Biochemist: The target is Carrier domain-containing protein, from Actinomycetota: MTSEAATPTALSIDEDTVLAQIAATLRELPDAGLEDAEISRETLFHDDLELESIDLVTLAGLLREQYGERVNLALFIADLELDEIIALTVGQLADYVTASLRATEES

The starting antibody Fv is: VH: EVQLVQSGAEVKKPGSSVKVSCKASGGTFRHYVTSWVRQAPGQGLEWMGGIRLARGRTNYAQKFQGRVTITADESTSTAYMELSSLRSEDTAVYYCARRRKALIYPPSWGQGTLVTVSS VL: NFMLTQPHSVSESPGKTVTISCTRSSGSFRRRSLYWYQQRPGSAPTTVIYRANNRPSGVPDRFSGSIDSSSNSASLTISGLKTEDEADYYCQSSDGFLSLEVFGGGTKLTVL

Here is the predicted structure of the unmutated complex.
């Protein structure tokens, strides 16, 4: 009398699920001080999370490990000016990851 | 929420150093940022520097660079500010203020520590 | 490096509205790094506005904050002014990259 709810693939493409996965990854960044951070789509990487360059490198590696090589944080921000990076939100990253995963699955 | 308790008033001679402590009570996590702010008699608030507790990264106002050292001890939830080569102009009330990273909370202020520098 | 300039003093009658300005000399205000503090004589500062326009629990809704990008200034507005609002008020902002923080010179509010 046990049945599993939904398939993991359907849940992993959903924008809310991707946001939750990114938030969990951010809370686990070593020495970032984010273990119990409140994270939403509007959360700013710079002003709210106060991430340093080492945190971004670590995050990039974790996202690549979790989602594969098509999710590349360095490429995502490569064309952004510094002011645009300062204004970057967790929601924008989640949208990028979601779009990348959907394109991979033949959208 | 977080209450900040600072060490007691001190009287110092010119040329000496002072170390003021700021202890947080009620929840101690590595996601705090602690700032040190002073106020000379009859004057406004002046930022001295701060520390991000997660990695112990410090930054200092240019005016105090070389004379101020800010440290923290995560295990006791205590930040410290040491000001060296004291002058009479350093007579002030010294405040700590703490905020949490990634949360929409107002900064909390300590009660202040009077440091008097006199001969 | 930048400076924050506030008027030295303002005064107004009970029940009226007062606005305290804070002008930034270079660079724009960032909403997430703009704070206002109240300090009564002999007391530590307390936060009345954080992140540009948010009130801490216990701060009345007659306190509000705003930013005017065209003049590069921030404002603290206190409506329905009460005698207990008489205090010094400070704005604070930070550099976007160097994590350096700057206080305004402070404004003495007198309630006549």
């Amino acid at each position: 009398m046990t049945s599993e709810a939904a398939t993991p693939t359907a849940l992993s493409i959903d924008e809310d699920t991707v946001l939750a996965q990114i938030a969990a990854t951010l809370r686990e960044l070593p020495d970032a001080g984010l273990e119990d951070a409140e994270i939403s789509r509007e959360t700013l990487f710079h002003d709210d999370l106060e991430l340093e360059s080492i945190d971004l490198v670590t995050l990039a590696g974790l996202l690549r490990e979790q989602y594969g090589e098509r999710v590349n944080l360095a490429l995502f921000i490569a064309d952004l000016e510094l002011d645009e990076i300062i204004a970057l939100t967790v929601g924008q990253l989640a949208d990028y990851v979601t779009a990348s995963l959907r394109a991979t699955e033949e959208s | 929420e977080v209450q900040l308790v600072q060490s007691g008033a001190e009287v110092k001679k010119p040329g000496s150093s002072v170390k003021v402590s700021c202890k947080a009570s009620g929840g101690t996590f590595r996601h705090y940022v602690t700032s040190w702010v002073r106020q000379a008699p009859g004057q406004g608030l002046e930022w001295m520097g701060g520390i991000r507790l997660a990695r112990g990264r410090t930054n200092y106002a240019q005016k105090f660079q070389g004379r101020v050292t800010i440290t923290a001890d995560e295990s006791t939830s205590t930040a410290y500010m040491e000001l060296s080569s004291l002058r009479s102009e350093d007579t002030a009330v010294y405040y700590c203020a703490r905020r949490r990273k990634a949360l929409i909370y107002p900064p909390s202020w300590g009660q202040g520590t009077l440091v008097t520098v006199s001969s | 490096n930048f400076m924050l300039t506030q008027p030295h003093s303002v005064s107004e009658s009970p029940g009226k509205t007062v606005t305290i300005s804070c002008t930034r000399s270079s660079g724009s205000f960032r909403r997430r790094s703009l704070y206002w503090y109240q300090q009564r004589p002999g007391s530590a500062p307390t936060t009345v506005i954080y992140r540009a326009n948010n009130r801490p629990s216990g701060v009345p809704d007659r306190f509000s904050g705003s930013i005017d990008s065209s003049s590069n200034s921030a404002s603290l507005t206190i409506s329905g002014l009460k005698t207990e609002d008489e205090a010094d008020y400070y704005c604070q902002s930070s550099d976007g990259f160097l994590s350096l923080e700057v206080f305004g010179g402070g404004t003495k509010l007198t309630v006549l």

Structural biologist: All the structures and binding outcomes here are predicted rather than measured.

Biochemist: Numbering sequentially along each chain, what does light-chain R30Y in CDR-L1 do?

Structural biologist: It is expected to hurt badly. The arginine forms a salt bridge with target Asp47, which neutral tyrosine cannot do, and the variant has no reliable binding pose. The starting design remains the incumbent.

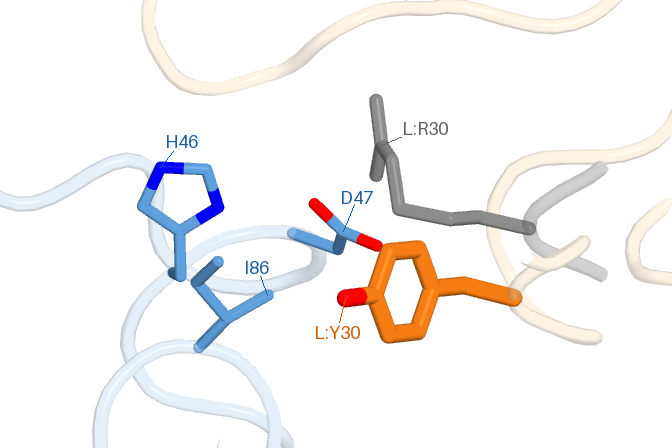
Light-chain R30Y near target His46, Asp47 and Ile86, with the old side chain gray, the new one orange and target residues blue. These views use one predicted model apiece and draw its polar contacts as dashes; only those that persist from model to model count as bonds in the text.

Biochemist: What about heavy-chain K101N/A102Y in CDR-H3?

Structural biologist: It underperforms in silico. Lys101 hydrogen-bonds to the target's Ala32 backbone and lies against Glu50, while Ala102 touches target Ala37 and pairs backbones with Asp48. The variant's placement is uncertain. Lost charge or added bulk could be responsible.

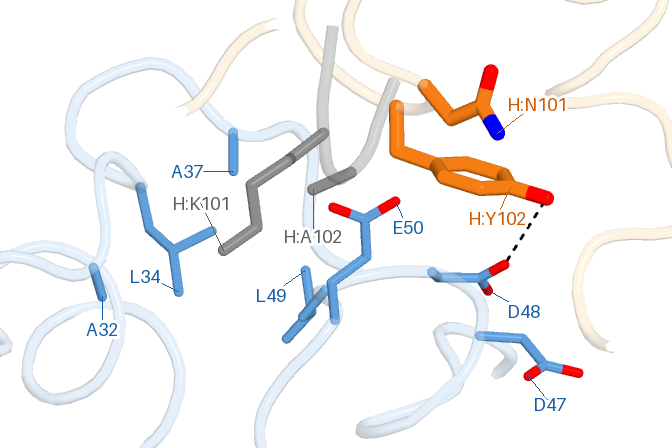
Heavy-chain K101N/A102Y near target Ala32, Ala37, Asp48 and Glu50.

Biochemist: And heavy-chain A102M with light-chain F97L?

Structural biologist: That is expected to be a weaker binder. Methionine lengthens the side chain beside target Ala37, and leucine replaces a CDR-L3 ring resting on target Leu82 and Ile86. No dependable complex emerges, and neither mutation can be blamed alone.

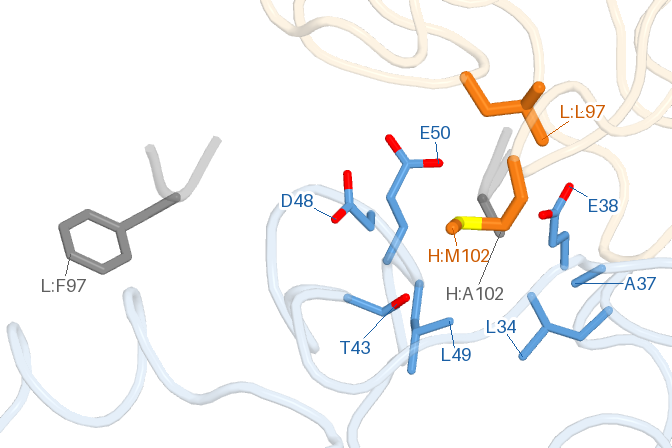
Heavy-chain A102M and light-chain F97L, with target Leu34, Ala37, Glu38 and Asp48.

Biochemist: How does heavy-chain R30S in CDR-H1 fare?

Structural biologist: Predicted binding is essentially unchanged, so the incumbent stays. The salt bridge to target Asp31 goes, and serine only grazes target Gly33, while light-chain Arg30 settles against target Asp47. That bridge to Asp31 appears dispensable.

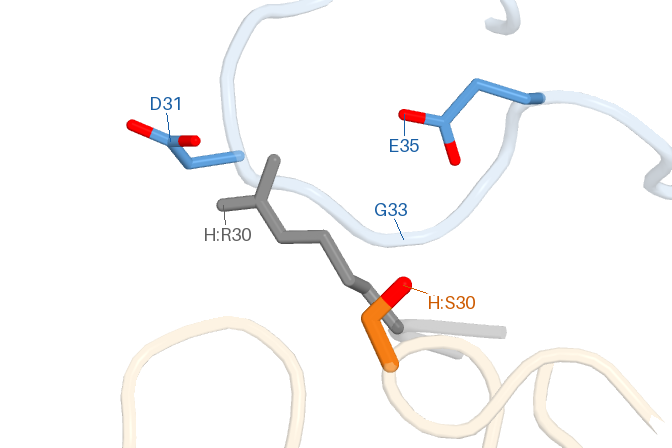
Heavy-chain R30S near target Asp31, Gly33 and Glu35.

Biochemist: What happens with light-chain F97Y?

Structural biologist: It is expected to hurt. Phenylalanine meets the target's nonpolar Leu82 and Ile86, where an added hydroxyl may be costly to bury. That is tentative, because the tyrosine's contacts cannot be assigned reliably.

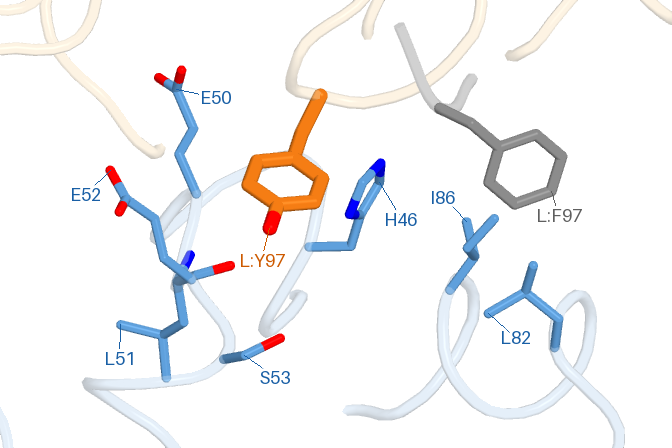
Light-chain F97Y laid onto the incumbent's pose, near target His46, Leu82 and Ile86.

Biochemist: And heavy-chain L103R/I104G in CDR-H3?

Structural biologist: This variant outperforms in silico and becomes the incumbent. Leucine simply rests against target Glu38. Arginine keeps that contact, forms salt bridges with target Asp36 and Glu38, hydrogen-bonds to the Asp36 backbone and touches Ala37. A positive charge plausibly suits this acidic loop. Position 104 makes no lasting contact either way, but glycine could alter the loop's flexibility, so the credit belongs to the pair.

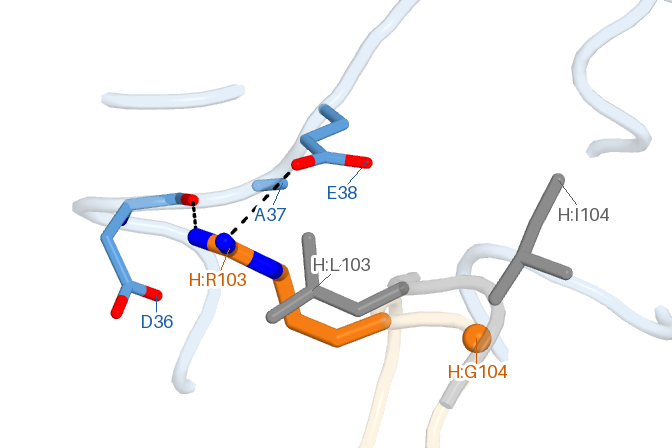
Heavy-chain L103R/I104G near target Asp36, Ala37 and Glu38.

Biochemist: What does light-chain G96T do in CDR-L3?

Structural biologist: It is expected to help, and it is carried forward. Threonine retains the backbone hydrogen bond to target His46 and adds a side chain against target Ile86. Its neighbors change too: light-chain Leu98 now meets target His46 and Glu50, while light-chain Phe97 leaves target Leu82 and Ile86. The benefit may reflect this whole rearrangement.

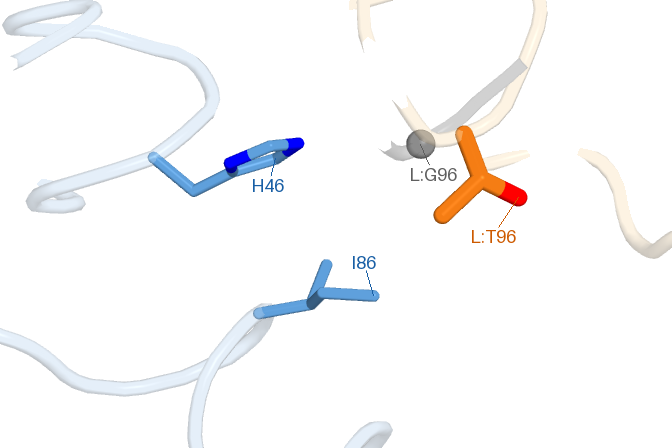
Light-chain G96T near target His46 and Ile86.

Biochemist: How about heavy-chain Y105K in CDR-H3?

Structural biologist: It comes out about level in silico and is not kept. Neither residue engages the target steadily, suggesting that extra positive charge does little without a partner.

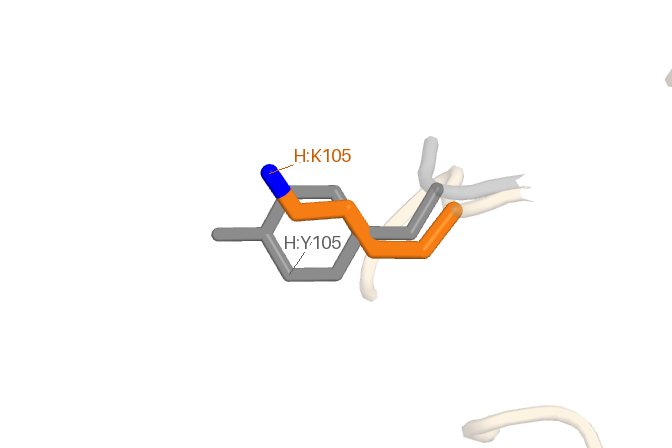
Heavy-chain Y105K, with no target residue close enough to draw.

Biochemist: And heavy-chain K101D?

Structural biologist: It is expected to be a much weaker binder. Lysine reaches the target's Ala32 backbone and Glu50, whereas the aspartate variant finds no convincing pose. A shorter, negative side chain probably loses the hydrogen bond and repels nearby acids.

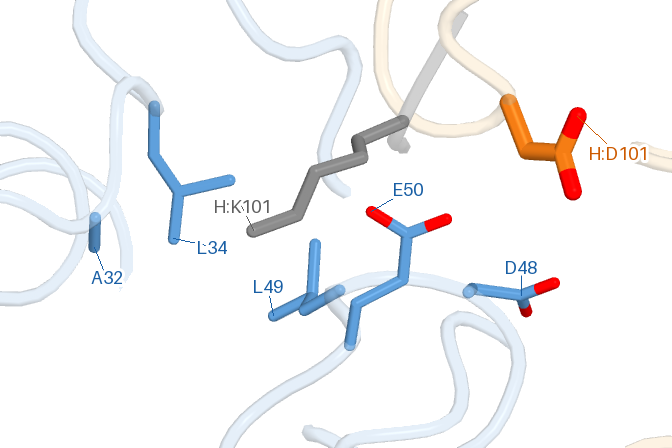
Heavy-chain K101D near target Ala32, Asp48 and Glu50.

Biochemist: Next door, what about heavy-chain A102R?

Structural biologist: It underperforms severely in silico. In the incumbent, alanine sits against target Ala37 and makes backbone-to-backbone hydrogen bonds with target Glu38 and Asp48. With arginine, the binding geometry is unresolved. Space may matter more than charge here, which also fits the tyrosine and methionine variants, though each carries a second mutation.

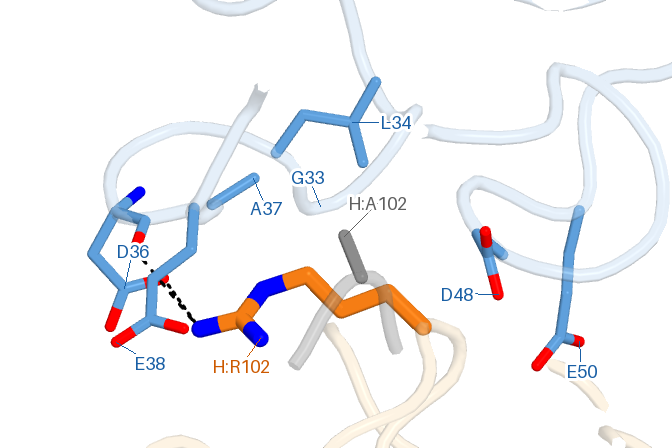
Heavy-chain A102R near target Ala37, Glu38 and Asp48.

Biochemist: What comes of heavy-chain H31D with light-chain F29I?

Structural biologist: Together they are expected to hurt greatly. In CDR-H1, His31 hydrogen-bonds to target Glu35 and Asp36 and touches Gly33; aspartate keeps only the Gly33 contact. Light-chain Thr96 and Leu98 also lose their contacts with target His46, and heavy-chain Arg55 loses its packing against target Glu52. Charge repulsion is plausible, but F29I could disturb CDR-L1, even though neither residue there holds the target.

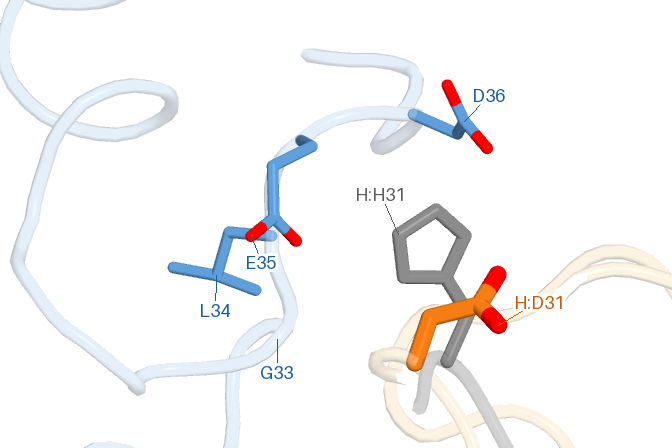
Heavy-chain H31D near target Gly33, Glu35 and Asp36.

Biochemist: And light-chain R30K?

Structural biologist: A much weaker binder is expected. Arginine both lies against target Asp47 and salt-bridges to it, and the lysine variant cannot be placed with confidence. Since tyrosine also fares poorly, the site seems to need arginine's reach or flat guanidinium group, beyond charge alone.

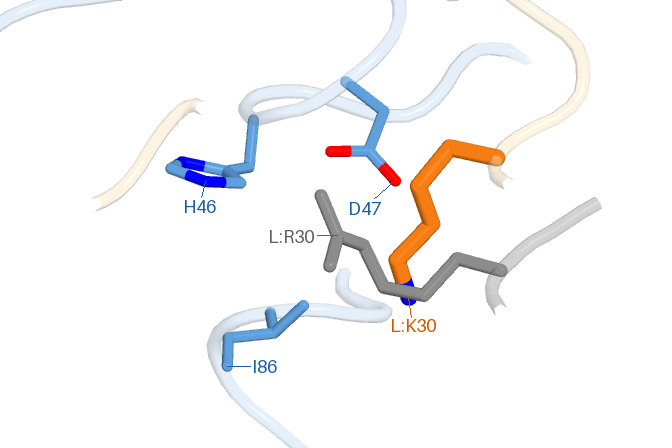
Light-chain R30K near target His46, Asp47 and Ile86.

Biochemist: How does light-chain T96S compare?

Structural biologist: It underperforms the incumbent in silico. Serine touches target His46 and hydrogen-bonds to Asp47, but gives up threonine's backbone bond to His46 and its contact with Ile86. Glycine also misses target Ile86, so threonine's methyl group may be what counts.

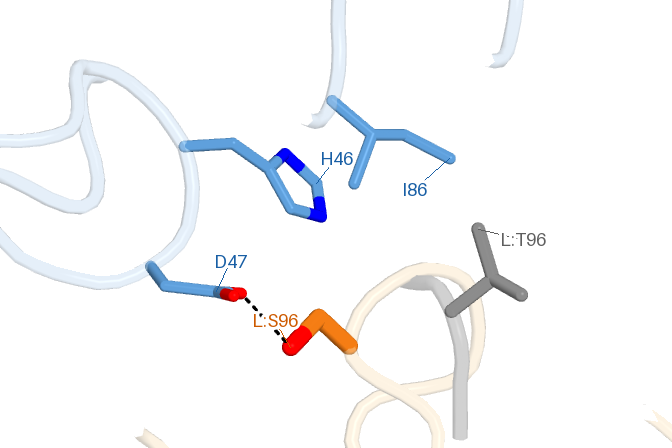
Light-chain T96S near target His46, Asp47 and Ile86.

Biochemist: What about heavy-chain R57H with light-chain R32Y?

Structural biologist: That pair is expected to hurt substantially. In CDR-H2, histidine reduces a salt bridge and packing with target Glu52 to a hydrogen bond. In CDR-L1, Arg32 salt-bridges to target Asp48, hydrogen-bonds to the Glu42 backbone and lies across Leu44, Asp47 and Asp48; tyrosine merely brushes Leu44 and Asp48. Light-chain Phe97 regains target Ile86, while light-chain Leu98 loses target His46. The missing salt bridges probably matter, but their effects cannot be separated.

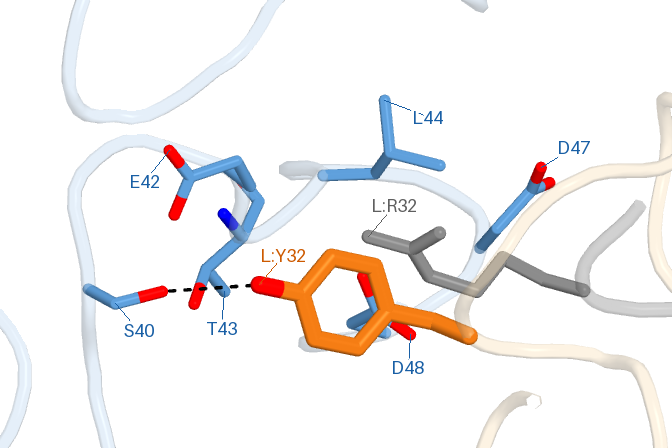
Light-chain R32Y near target Glu42, Leu44, Asp47 and Asp48.

Biochemist: And heavy-chain T34I in CDR-H1?

Structural biologist: It is expected to be a stronger binder and becomes the incumbent. Neither residue makes steady contact with the target, and heavy-chain His31 loses its packing against target Asp36. The contacts do not explain the gain.

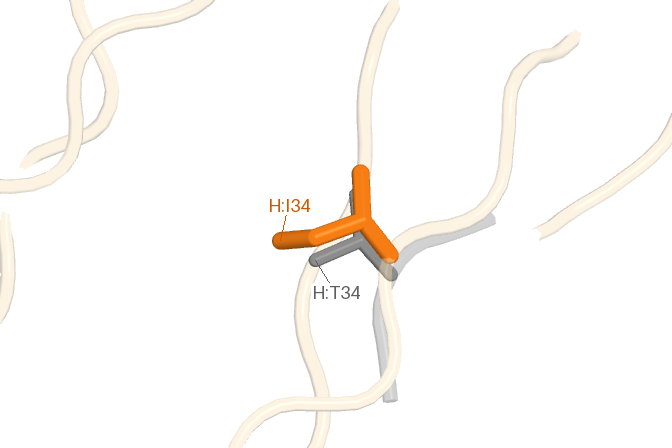
Heavy-chain T34I, with no target residue near enough to show.

Biochemist: What does heavy-chain R55Y do in CDR-H2?

Structural biologist: It underperforms by a wide margin in silico. Arginine hydrogen-bonds to the backbone of target Pro30 and Asp31 and forms salt bridges with target Glu52 and Asp55. Tyrosine probably cannot sustain that network, and the variant yields no trustworthy pose.

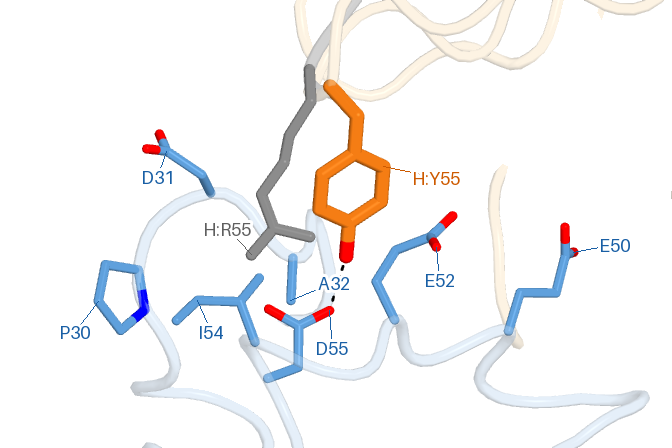
Heavy-chain R55Y near target Pro30, Asp31, Glu52 and Asp55.

Biochemist: Which design comes out best overall?

Structural biologist: The one carrying heavy-chain T34I/L103R/I104G and light-chain G96T. It is expected to be a much stronger binder than the start, with a confidently predicted interface: VH: EVQLVQSGAEVKKPGSSVKVSCKASGGTFRHYVISWVRQAPGQGLEWMGGIRLARGRTNYAQKFQGRVTITADESTSTAYMELSSLRSEDTAVYYCARRRKARGYPPSWGQGTLVTVSS VL: NFMLTQPHSVSESPGKTVTISCTRSSGSFRRRSLYWYQQRPGSAPTTVIYRANNRPSGVPDRFSGSIDSSSNSASLTISGLKTEDEADYYCQSSDTFLSLEVFGGGTKLTVL

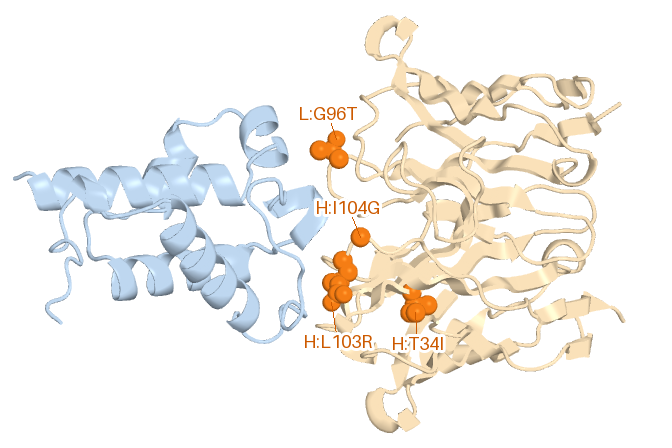
The whole final complex, with the target pale blue, the binder pale orange and side chains that differ from the start as orange spheres.

Biochemist: So what does this target want from a binder?

Structural biologist: The predictions favor positive side chains placed precisely against its acidic loops. Single mutations support light-chain Arg30 at target Asp47, heavy-chain Arg55 at target Glu52 and Asp55, and heavy-chain Lys101 near target Glu50. Paired mutations support heavy-chain His31, Arg57 and Arg103 with Gly104, plus light-chain Arg32. Heavy-chain Arg52, Arg99 and Arg100 and light-chain Arg51 also form modelled salt bridges, though no variant tests them.

Around those charges, the predictions prefer a small alanine at heavy-chain 102, threonine at light-chain 96 against target Ile86, isoleucine at heavy-chain 34 and, at least in the starting design, phenylalanine over tyrosine at light-chain 97. They argue against acids facing the acidic loops, bulk at heavy-chain 102, and replacing the key arginines with tyrosine or, at light-chain 30, even lysine.